User: The target is a bacterial YigZ family protein.

Target sequence: MPYKIPAARHRTELEIKRSVFITTADFSETPEAAREFIHTIRAEMPDANHHVYAYRAGYGSSITEGMSDAGEPSGTSAPPTLSVLRGSDIGDIVLVTTRYFGGTKLGTGGLVRAYTEAAQLCLETLPTELKIAKVELIITLHYRFYDALTRLLPSFDAETKDTDFSENVSVLISLPAIHQEALQASVVELTNGTAVIDSY

Starting minibinder sequence: QTLRIKLTKEQLAKFPDFMELGKALAKIMEENGVDGQLVAEVNEADVPEDDKEEEVFISYAGNTYFIYYEDGKIYAKKLPKQ

In silico complex, binder last:
Amino acid sequence: MPYKIPAARHRTELEIKRSVFITTADFSETPEAAREFIHTIRAEMPDANHHVYAYRAGYGSSITEGMSDAGEPSGTSAPPTLSVLRGSDIGDIVLVTTRYFGGTKLGTGGLVRAYTEAAQLCLETLPTELKIAKVELIITLHYRFYDALTRLLPSFDAETKDTDFSENVSVLISLPAIHQEALQASVVELTNGTAVIDSY
Amino acid sequence: QTLRIKLTKEQLAKFPDFMELGKALAKIMEENGVDGQLVAEVNEADVPEDDKEEEVFISYAGNTYFIYYEDGKIYAKKLPKQ
Repeated sequence: MPYKIPAARHRTELEIKRSVFITTADFSETPEAAREFIHTIRAEMPDANHHVYAYRAGYGSSITEGMSDAGEPSGTSAPPTLSVLRGSDIGDIVLVTTRYFGGTKLGTGGLVRAYTEAAQLCLETLPTELKIAKVELIITLHYRFYDALTRLLPSFDAETKDTDFSENVSVLISLPAIHQEALQASVVELTNGTAVIDSY
Repeated sequence: QTLRIKLTKEQLAKFPDFMELGKALAKIMEENGVDGQLVAEVNEADVPEDDKEEEVFISYAGNTYFIYYEDGKIYAKKLPKQ
């Protein structure tokens, strides 16, 4: 299933009771990528009081999420931020809200509202695009079919990732999942049923 | 229902992060029929600083698990289905 993802790194700013909340969101396909992004933001604003974050790697039933209040009172910042992300229908996203304390305390309810608003503002203006689900297949066939296979692949938006020449040719390809069935049928026809096609 | 275990430094080091550790803990919970939580006692020094402040939600066997660190313990809580 295709789903929305961030199309570019995006940053917004919100001031509430003299505190400045700078929210930065970006594409993050894995928790590891999200952690690297969070470290980048910390390095960009090393004197900020807090770098609150939440991320959602993946989409739907296979999603992995992480969050941290990053020194704010427990439950006041990360849960509201994650709640906004969960309501957004955007996957593969990391969002960091950086706070510069302005000298006026907001209280726990004020913090919840501030972090909610900061995340909402950033997501409201975040450019998104659709992520096309892709599959990887290994096609093993006689070398006499190799040139014909390579000419066939572009019709299915298929990309060769690796090729191994031994007794037979084994080609690792990546293609949109919606084209998998049609590609496999064409390869069977091309090779008179002699090709072996495996999921990678 | 609560399952309590202890994790050594060597056992923790097998996992790069709380996401992978959480999957392993969730597997233990499912295999032992634990519906509530698993509490793993650890030495605080053995838990990376980034993991100590992070709270993670993962999916395993159709259930959502909430993983976090607190005061020398790593919790894996099985969340109710929506």

Advisor: All structures and binding changes here are computed predictions, not measurements.

User: With the starting design as the reference, which way does binding move if it acquires D to H at position 50 and F to H at position 57?

Advisor: Downward, the predictions say. Binder D50 has a salt bridge to target R42 and a hydrogen bond to H39, whereas H50 just rests against target R35. Binder H57 keeps the backbone bond to target E65 and bonds to R86, but loses the packing against E65, M67 and L82. Either swap could be responsible.

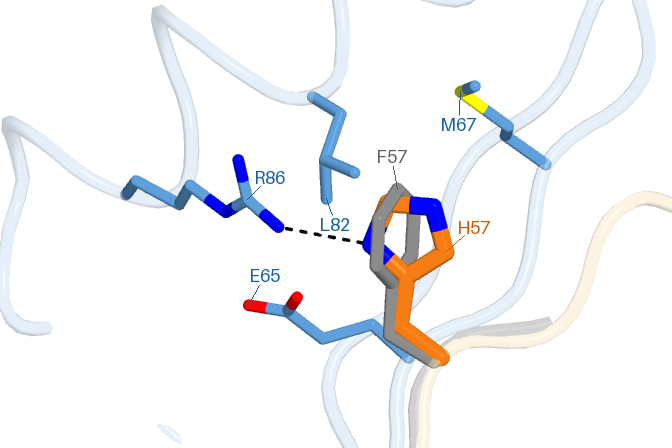
F to H at position 57, with the old side chain gray, the new one orange, and target E65, M67, L82 and R86 blue. These views use one predicted model apiece and draw its polar contacts as dashes; only those that persist from model to model count as bonds in the text.

User: Determine whether binding rises after D to A at position 17 and S to Q at position 59.

Advisor: Yes, predicted binding rises, and this becomes the reference. Alanine removes a negative charge beside target E32, plausibly easing repulsion, although binder E20 now sits near that glutamate. The longer Q59 trades serine's hydrogen bond to the target S61 backbone for packing against S61 and I63.

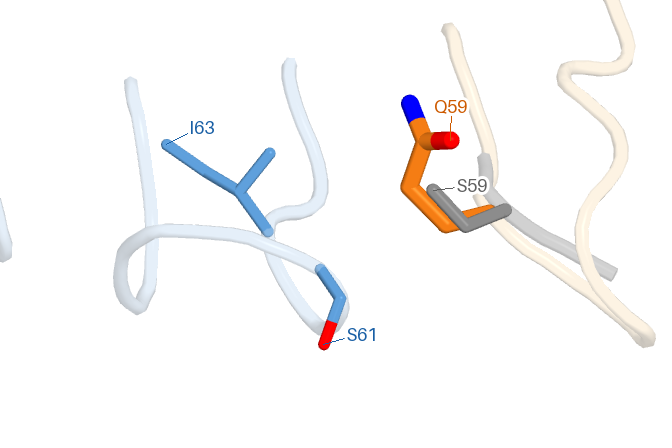
S to Q at position 59, with target S61 and I63.

User: Do P to W at position 16 and D to H at position 50 damage the interface?

Advisor: Yes, binding is expected to suffer. Tryptophan adds contact with target E32 and a backbone bond to R35. Histidine reaches target R35 and Y53 but again gives up aspartate's links to H39 and R42, which may outweigh those gains.

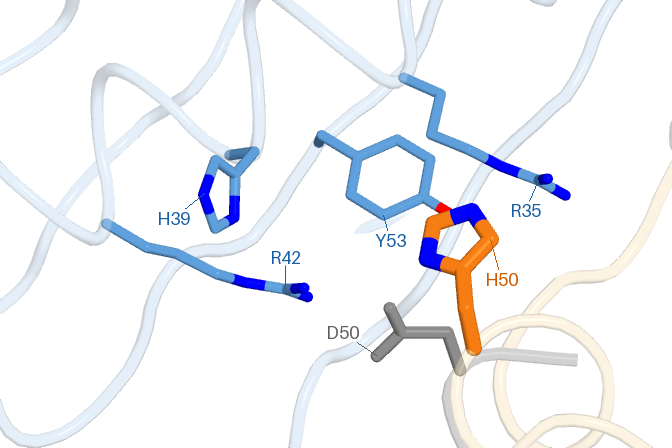
D to H at position 50, with target R35, H39, R42 and Y53.

User: Where does binding go with E to R at position 55 and F to D at position 57?

Advisor: Sharply downward in the predictions. In the reference, these strand residues pair through their backbones with target M67 and E65. The variant cannot be placed reliably, so its contacts are unknown, though aspartate seems ill suited to a spot beside the target's acidic E65 and nonpolar L82.

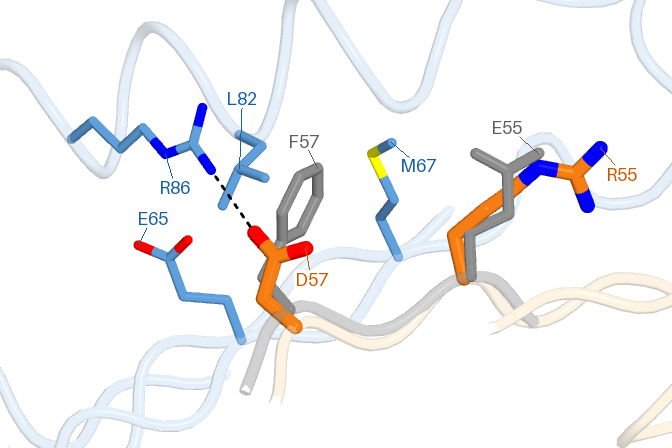
E to R at position 55 and F to D at position 57, with target E65, M67, L82 and R86.

User: Does binding rise after E to Y at position 20 and E to N at position 55?

Advisor: No, predicted binding stays about flat, so the reference stands. Tyrosine replaces a like charge near target E32 with a hydrogen bond and packing. Asparagine preserves both the packing and the backbone bond to target M67, a bond that needs no particular side chain.

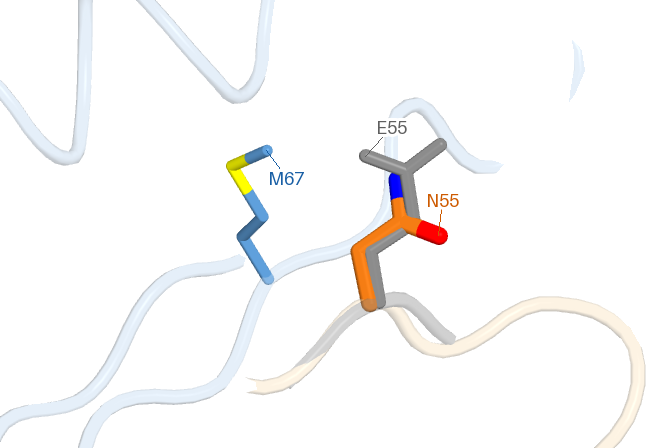
E to N at position 55, with target M67.

User: Is the interface harmed by M to N at position 19 and F to H at position 57?

Advisor: Yes, modelled binding weakens. M19, on the binder's second helix, lies against target P31, Y55 and T64, while asparagine reaches only P31. Binder H57 retains just the backbone bond to target E65. Lost nonpolar contact at either site could explain the decline.

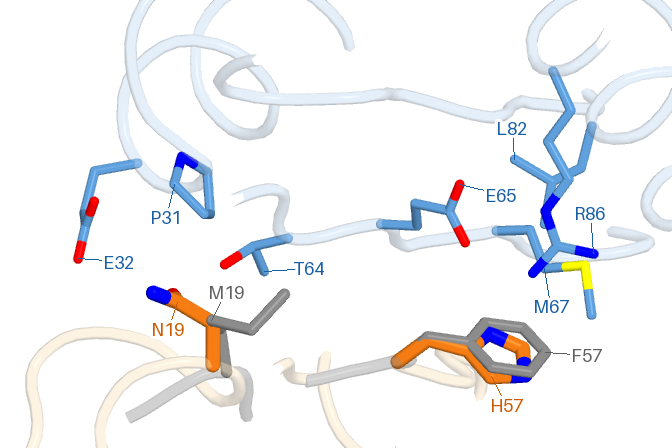
M to N at position 19 and F to H at position 57, with target P31, E32, T64, E65, M67, L82 and R86.

User: Suppose the reference acquires D to I at position 50 and F to Y at position 57. Which way does binding move?

Advisor: It is predicted to fall. Isoleucine touches target R35 but cannot reproduce aspartate's polar bonds to H39 and R42. Tyrosine stays against target E65 and L82 but loses M67. This trial cannot separate the two costs.

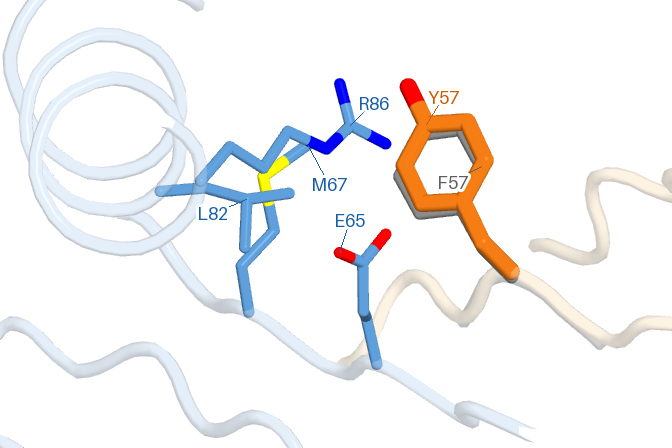
F to Y at position 57, with target E65, M67, L82 and R86.

User: Determine whether binding improves with F to R at position 57 and Q to Y at position 59.

Advisor: No, computed binding falls steeply. Arginine keeps the backbone bond to target E65, but loses phenylalanine's packing and brings a positive charge near target R86. Tyrosine lies against target S61 and S62, giving up glutamine's contact with I63. Both swaps may contribute.

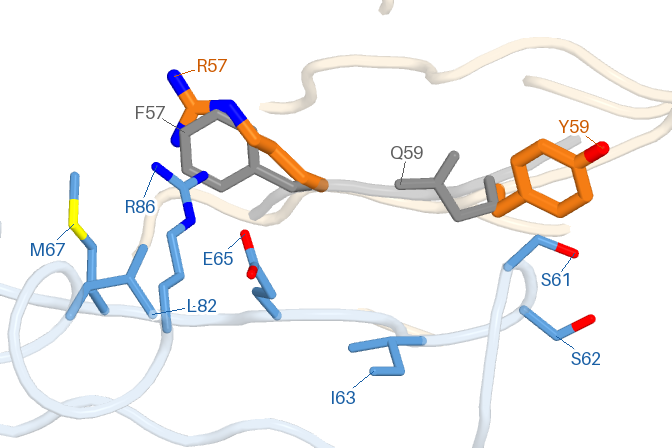
F to R at position 57 and Q to Y at position 59, with target S61, S62, I63, E65, M67, L82 and R86.

User: Can you tell whether P to Q at position 16 and E to Y at position 54 damage the interface?

Advisor: Yes, predicted binding suffers badly. Binder P16 has no lasting contact here, but E54, in the loop before the pairing strand, hydrogen bonds to target Y53 and Y55. Losing those bonds is a plausible cause, though the variant has no dependable placement to check.

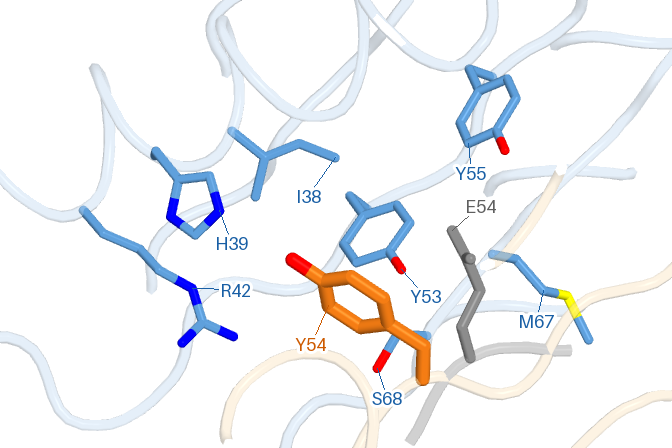
E to Y at position 54, with target I38, H39, R42, Y53, Y55, M67 and S68.

User: Which direction does binding take with M to A at position 19 and V to I at position 56?

Advisor: Strongly upward in the predictions, making this the reference. Alanine keeps only target P31 of methionine's partners, and isoleucine, like valine, merely grazes the target. Nearby, however, binder P16, A17 and K23 now meet target E32, P31 and T64, respectively. Perhaps the smaller residue lets the helix settle closer, though neither swap is tested alone. The gain comes despite binder D50 losing its bond to target H39, and binder F57 its packing against target E65.

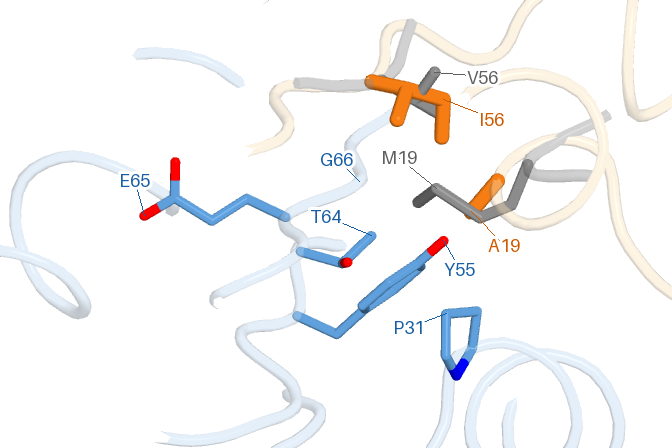
M to A at position 19 and V to I at position 56, with target P31, Y55, T64, E65 and G66.

User: Does binding increase after D to Y at position 51 and F to R at position 57?

Advisor: No, it is expected to stay roughly level, and neither swap is kept. Tyrosine forfeits a salt bridge to target R35. Arginine holds the backbone bond to target E65, but leaves L82 and approaches the like-charged R86. The contacts do not explain why this is tolerated.

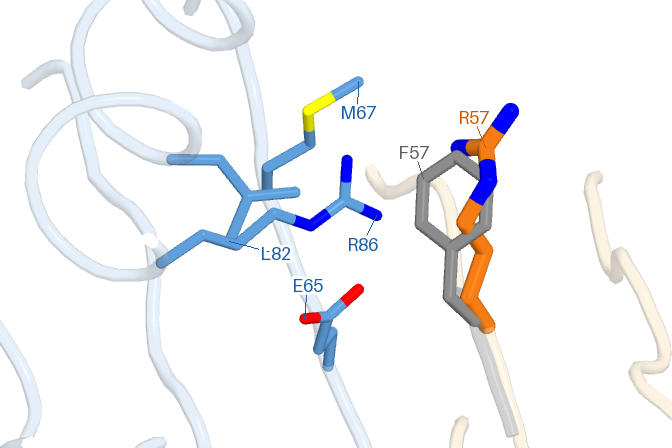
F to R at position 57, with target E65, M67, L82 and R86.

User: Would A to Q at position 19 and E to R at position 54 hurt the interface?

Advisor: Yes, severely, according to the predictions. No trustworthy arrangement emerges, so the reasons are inferred. Glutamine adds bulk beside target P31, and arginine cannot accept hydrogen bonds from target Y53 and Y55 as glutamate does.

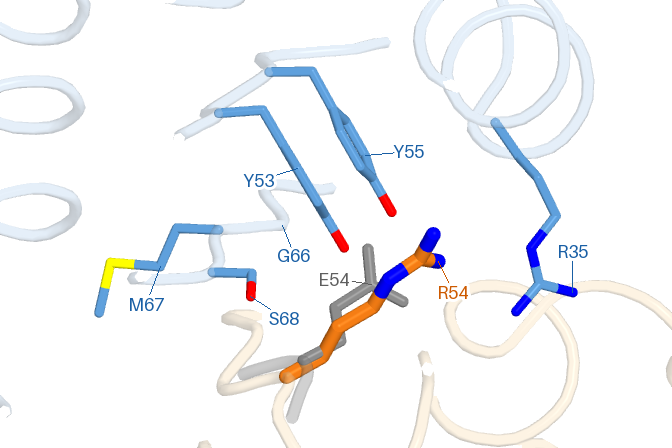
E to R at position 54, overlaid on the reference's pose, with target R35, Y53, Y55, G66, M67 and S68.

User: How does binding move with E to D at position 53 and E to D at position 54?

Advisor: It is predicted to drop a long way. Binder D53 keeps the backbone bond to target S68. Binder D54 still bonds to target Y53, but loses its packing there and the bond to target Y55. The strand pairing of binder Q59 with target I63 also goes. Both charges are unchanged, so side-chain reach seems to matter.

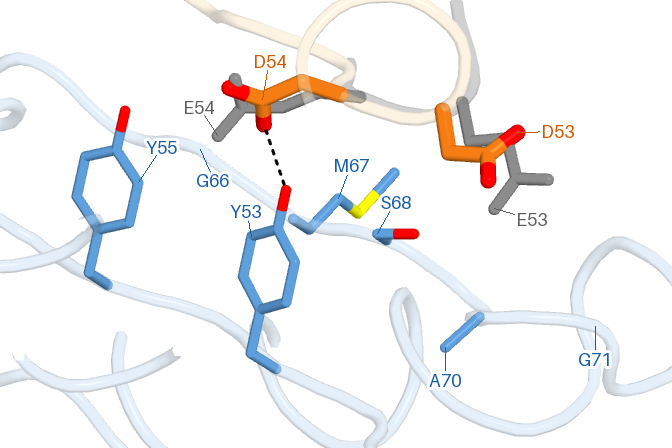
E to D at positions 53 and 54, with target Y53, Y55, G66, M67, S68, A70 and G71.

User: Determine whether binding rises after E to V at position 54 and E to Y at position 55.

Advisor: No, modelled binding falls heavily. Valine touches target Y53 but cannot hydrogen bond to it or to target Y55. The binder's new tyrosine preserves the contacts with target M67, which points to position 54 as the likelier cause.

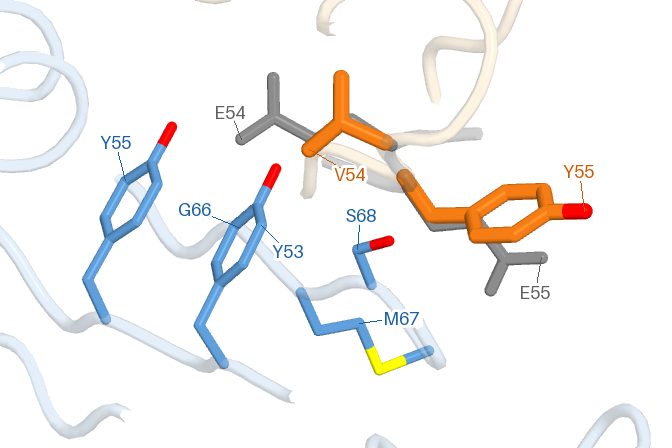
E to V at position 54 and E to Y at position 55, with target Y53, Y55, G66, M67 and S68.

User: Do D to K at position 50 and E to M at position 54 damage the interface?

Advisor: Yes, a large loss of binding is predicted. The variant's position on the target is uncertain. Lysine reverses the charge that pairs with target R42, and methionine lacks the carboxylate that engages target Y53 and Y55, so two polar anchors probably go together.

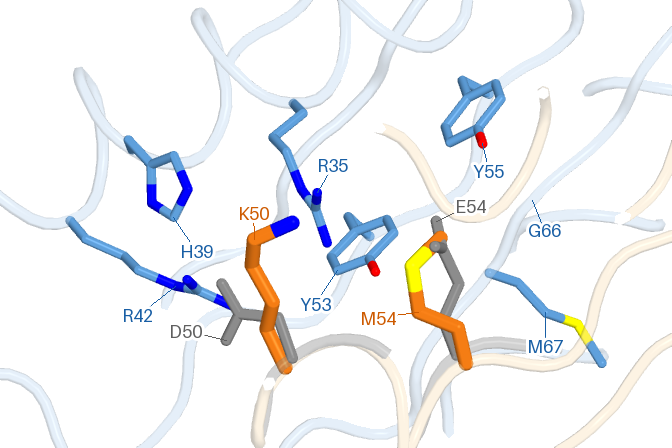
D to K at position 50 and E to M at position 54, overlaid on the reference's pose, with target R35, H39, R42, Y53, Y55, G66 and M67.

User: If the reference takes E to R at position 55 and I to V at position 56, where does binding go?

Advisor: Upward in the predictions, and both swaps carry forward. Arginine keeps glutamate's backbone bond and packing with target M67, while valine brushes the same residues as isoleucine. Binder Q59 gains contact with target S62, but otherwise the contacts offer little explanation.

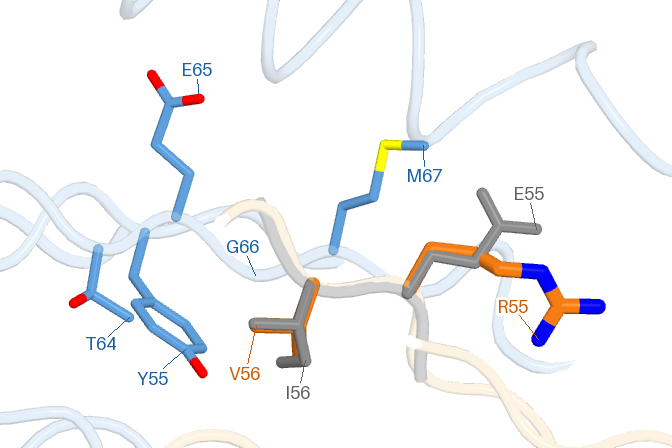
E to R at position 55 and I to V at position 56, with target Y55, T64, E65, G66 and M67.

User: Does binding rise after P to D at position 16 and A to L at position 19?

Advisor: No, computed binding falls sharply. Aspartate loses proline's packing against target E32 and its backbone bond to R35. Leucine reaches target T64 as well as P31, but binder K23 and I58 lose T64, and binder A17 loses P31. The larger side chain may prop the surfaces apart.

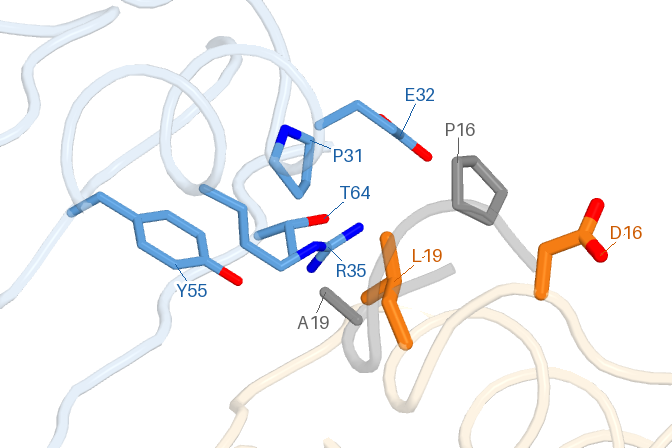
P to D at position 16 and A to L at position 19, with target P31, E32, R35, Y55 and T64.

User: Is the interface damaged by A to Q at position 19 and D to Y at position 51?

Advisor: Yes, binding is expected to weaken. Tyrosine loses aspartate's faint contact with target R35. Glutamine adds hydrogen bonds to target E32 and R35, yet binder P16, A17 and K23 all lose packing. Close fit here may be worth more than extra polar bonds.

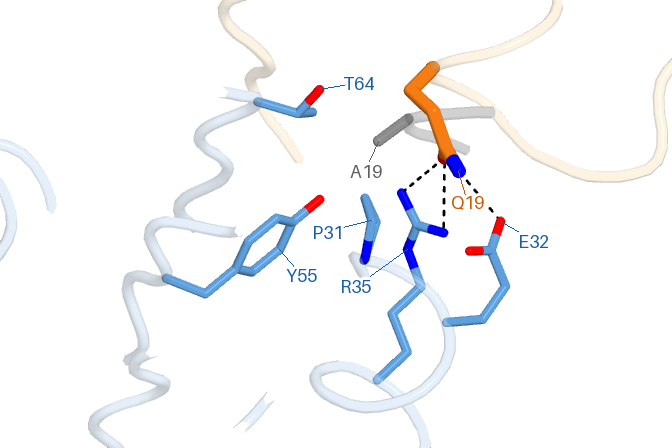
A to Q at position 19, with target P31, E32, R35, Y55 and T64.

User: Which design ranks best overall, and what does this target want from a binder?

Advisor: The design from the sixteenth trial ranks best, with predicted binding far above the start. It carries D to A at position 17, M to A at position 19, E to R at position 55 and S to Q at position 59, with position 56 back to valine.

Final sequence: QTLRIKLTKEQLAKFPAFAELGKALAKIMEENGVDGQLVAEVNEADVPEDDKEERVFIQYAGNTYFIYYEDGKIYAKKLPKQ

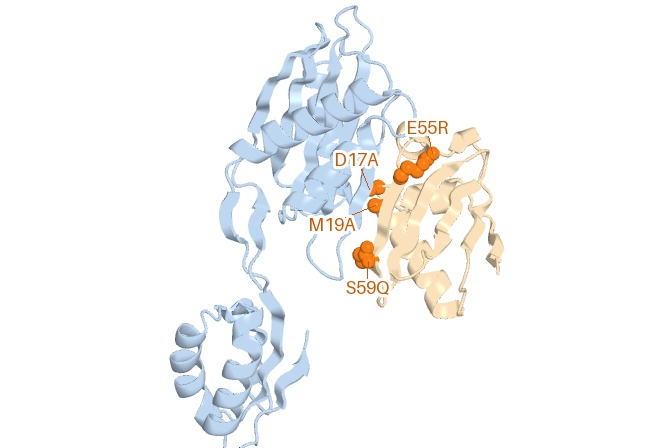
The final complex, with the target pale blue, the binder pale orange and side chains that differ from the start as orange spheres.

The predictions favor a binder strand whose positions 55, 57 and 59 pair with the backbone of target M67, E65 and I63. Position 55 accepts several side chains, with arginine in the best design, and glutamine at 59 lies against target S62 and I63. Phenylalanine against target L82 is the safest choice at 57, although one variant with arginine there holds level.

Ahead of that strand, they favor glutamate at 54, long enough to bond with both target Y53 and Y55, and aspartate at 50, facing target R42. Every trial replacing binder E54 ranks far lower, even with aspartate, and every trial replacing D50 loses ground.

Near target P31, E32 and T64, they favor compact, uncharged residues: proline at 16 and alanine at 17 and 19, with binder K23 reaching T64. They argue against acids at 16 or 17 and bulk at 19. Because the swaps come in pairs, each of these preferences is an inference from the pattern across trials.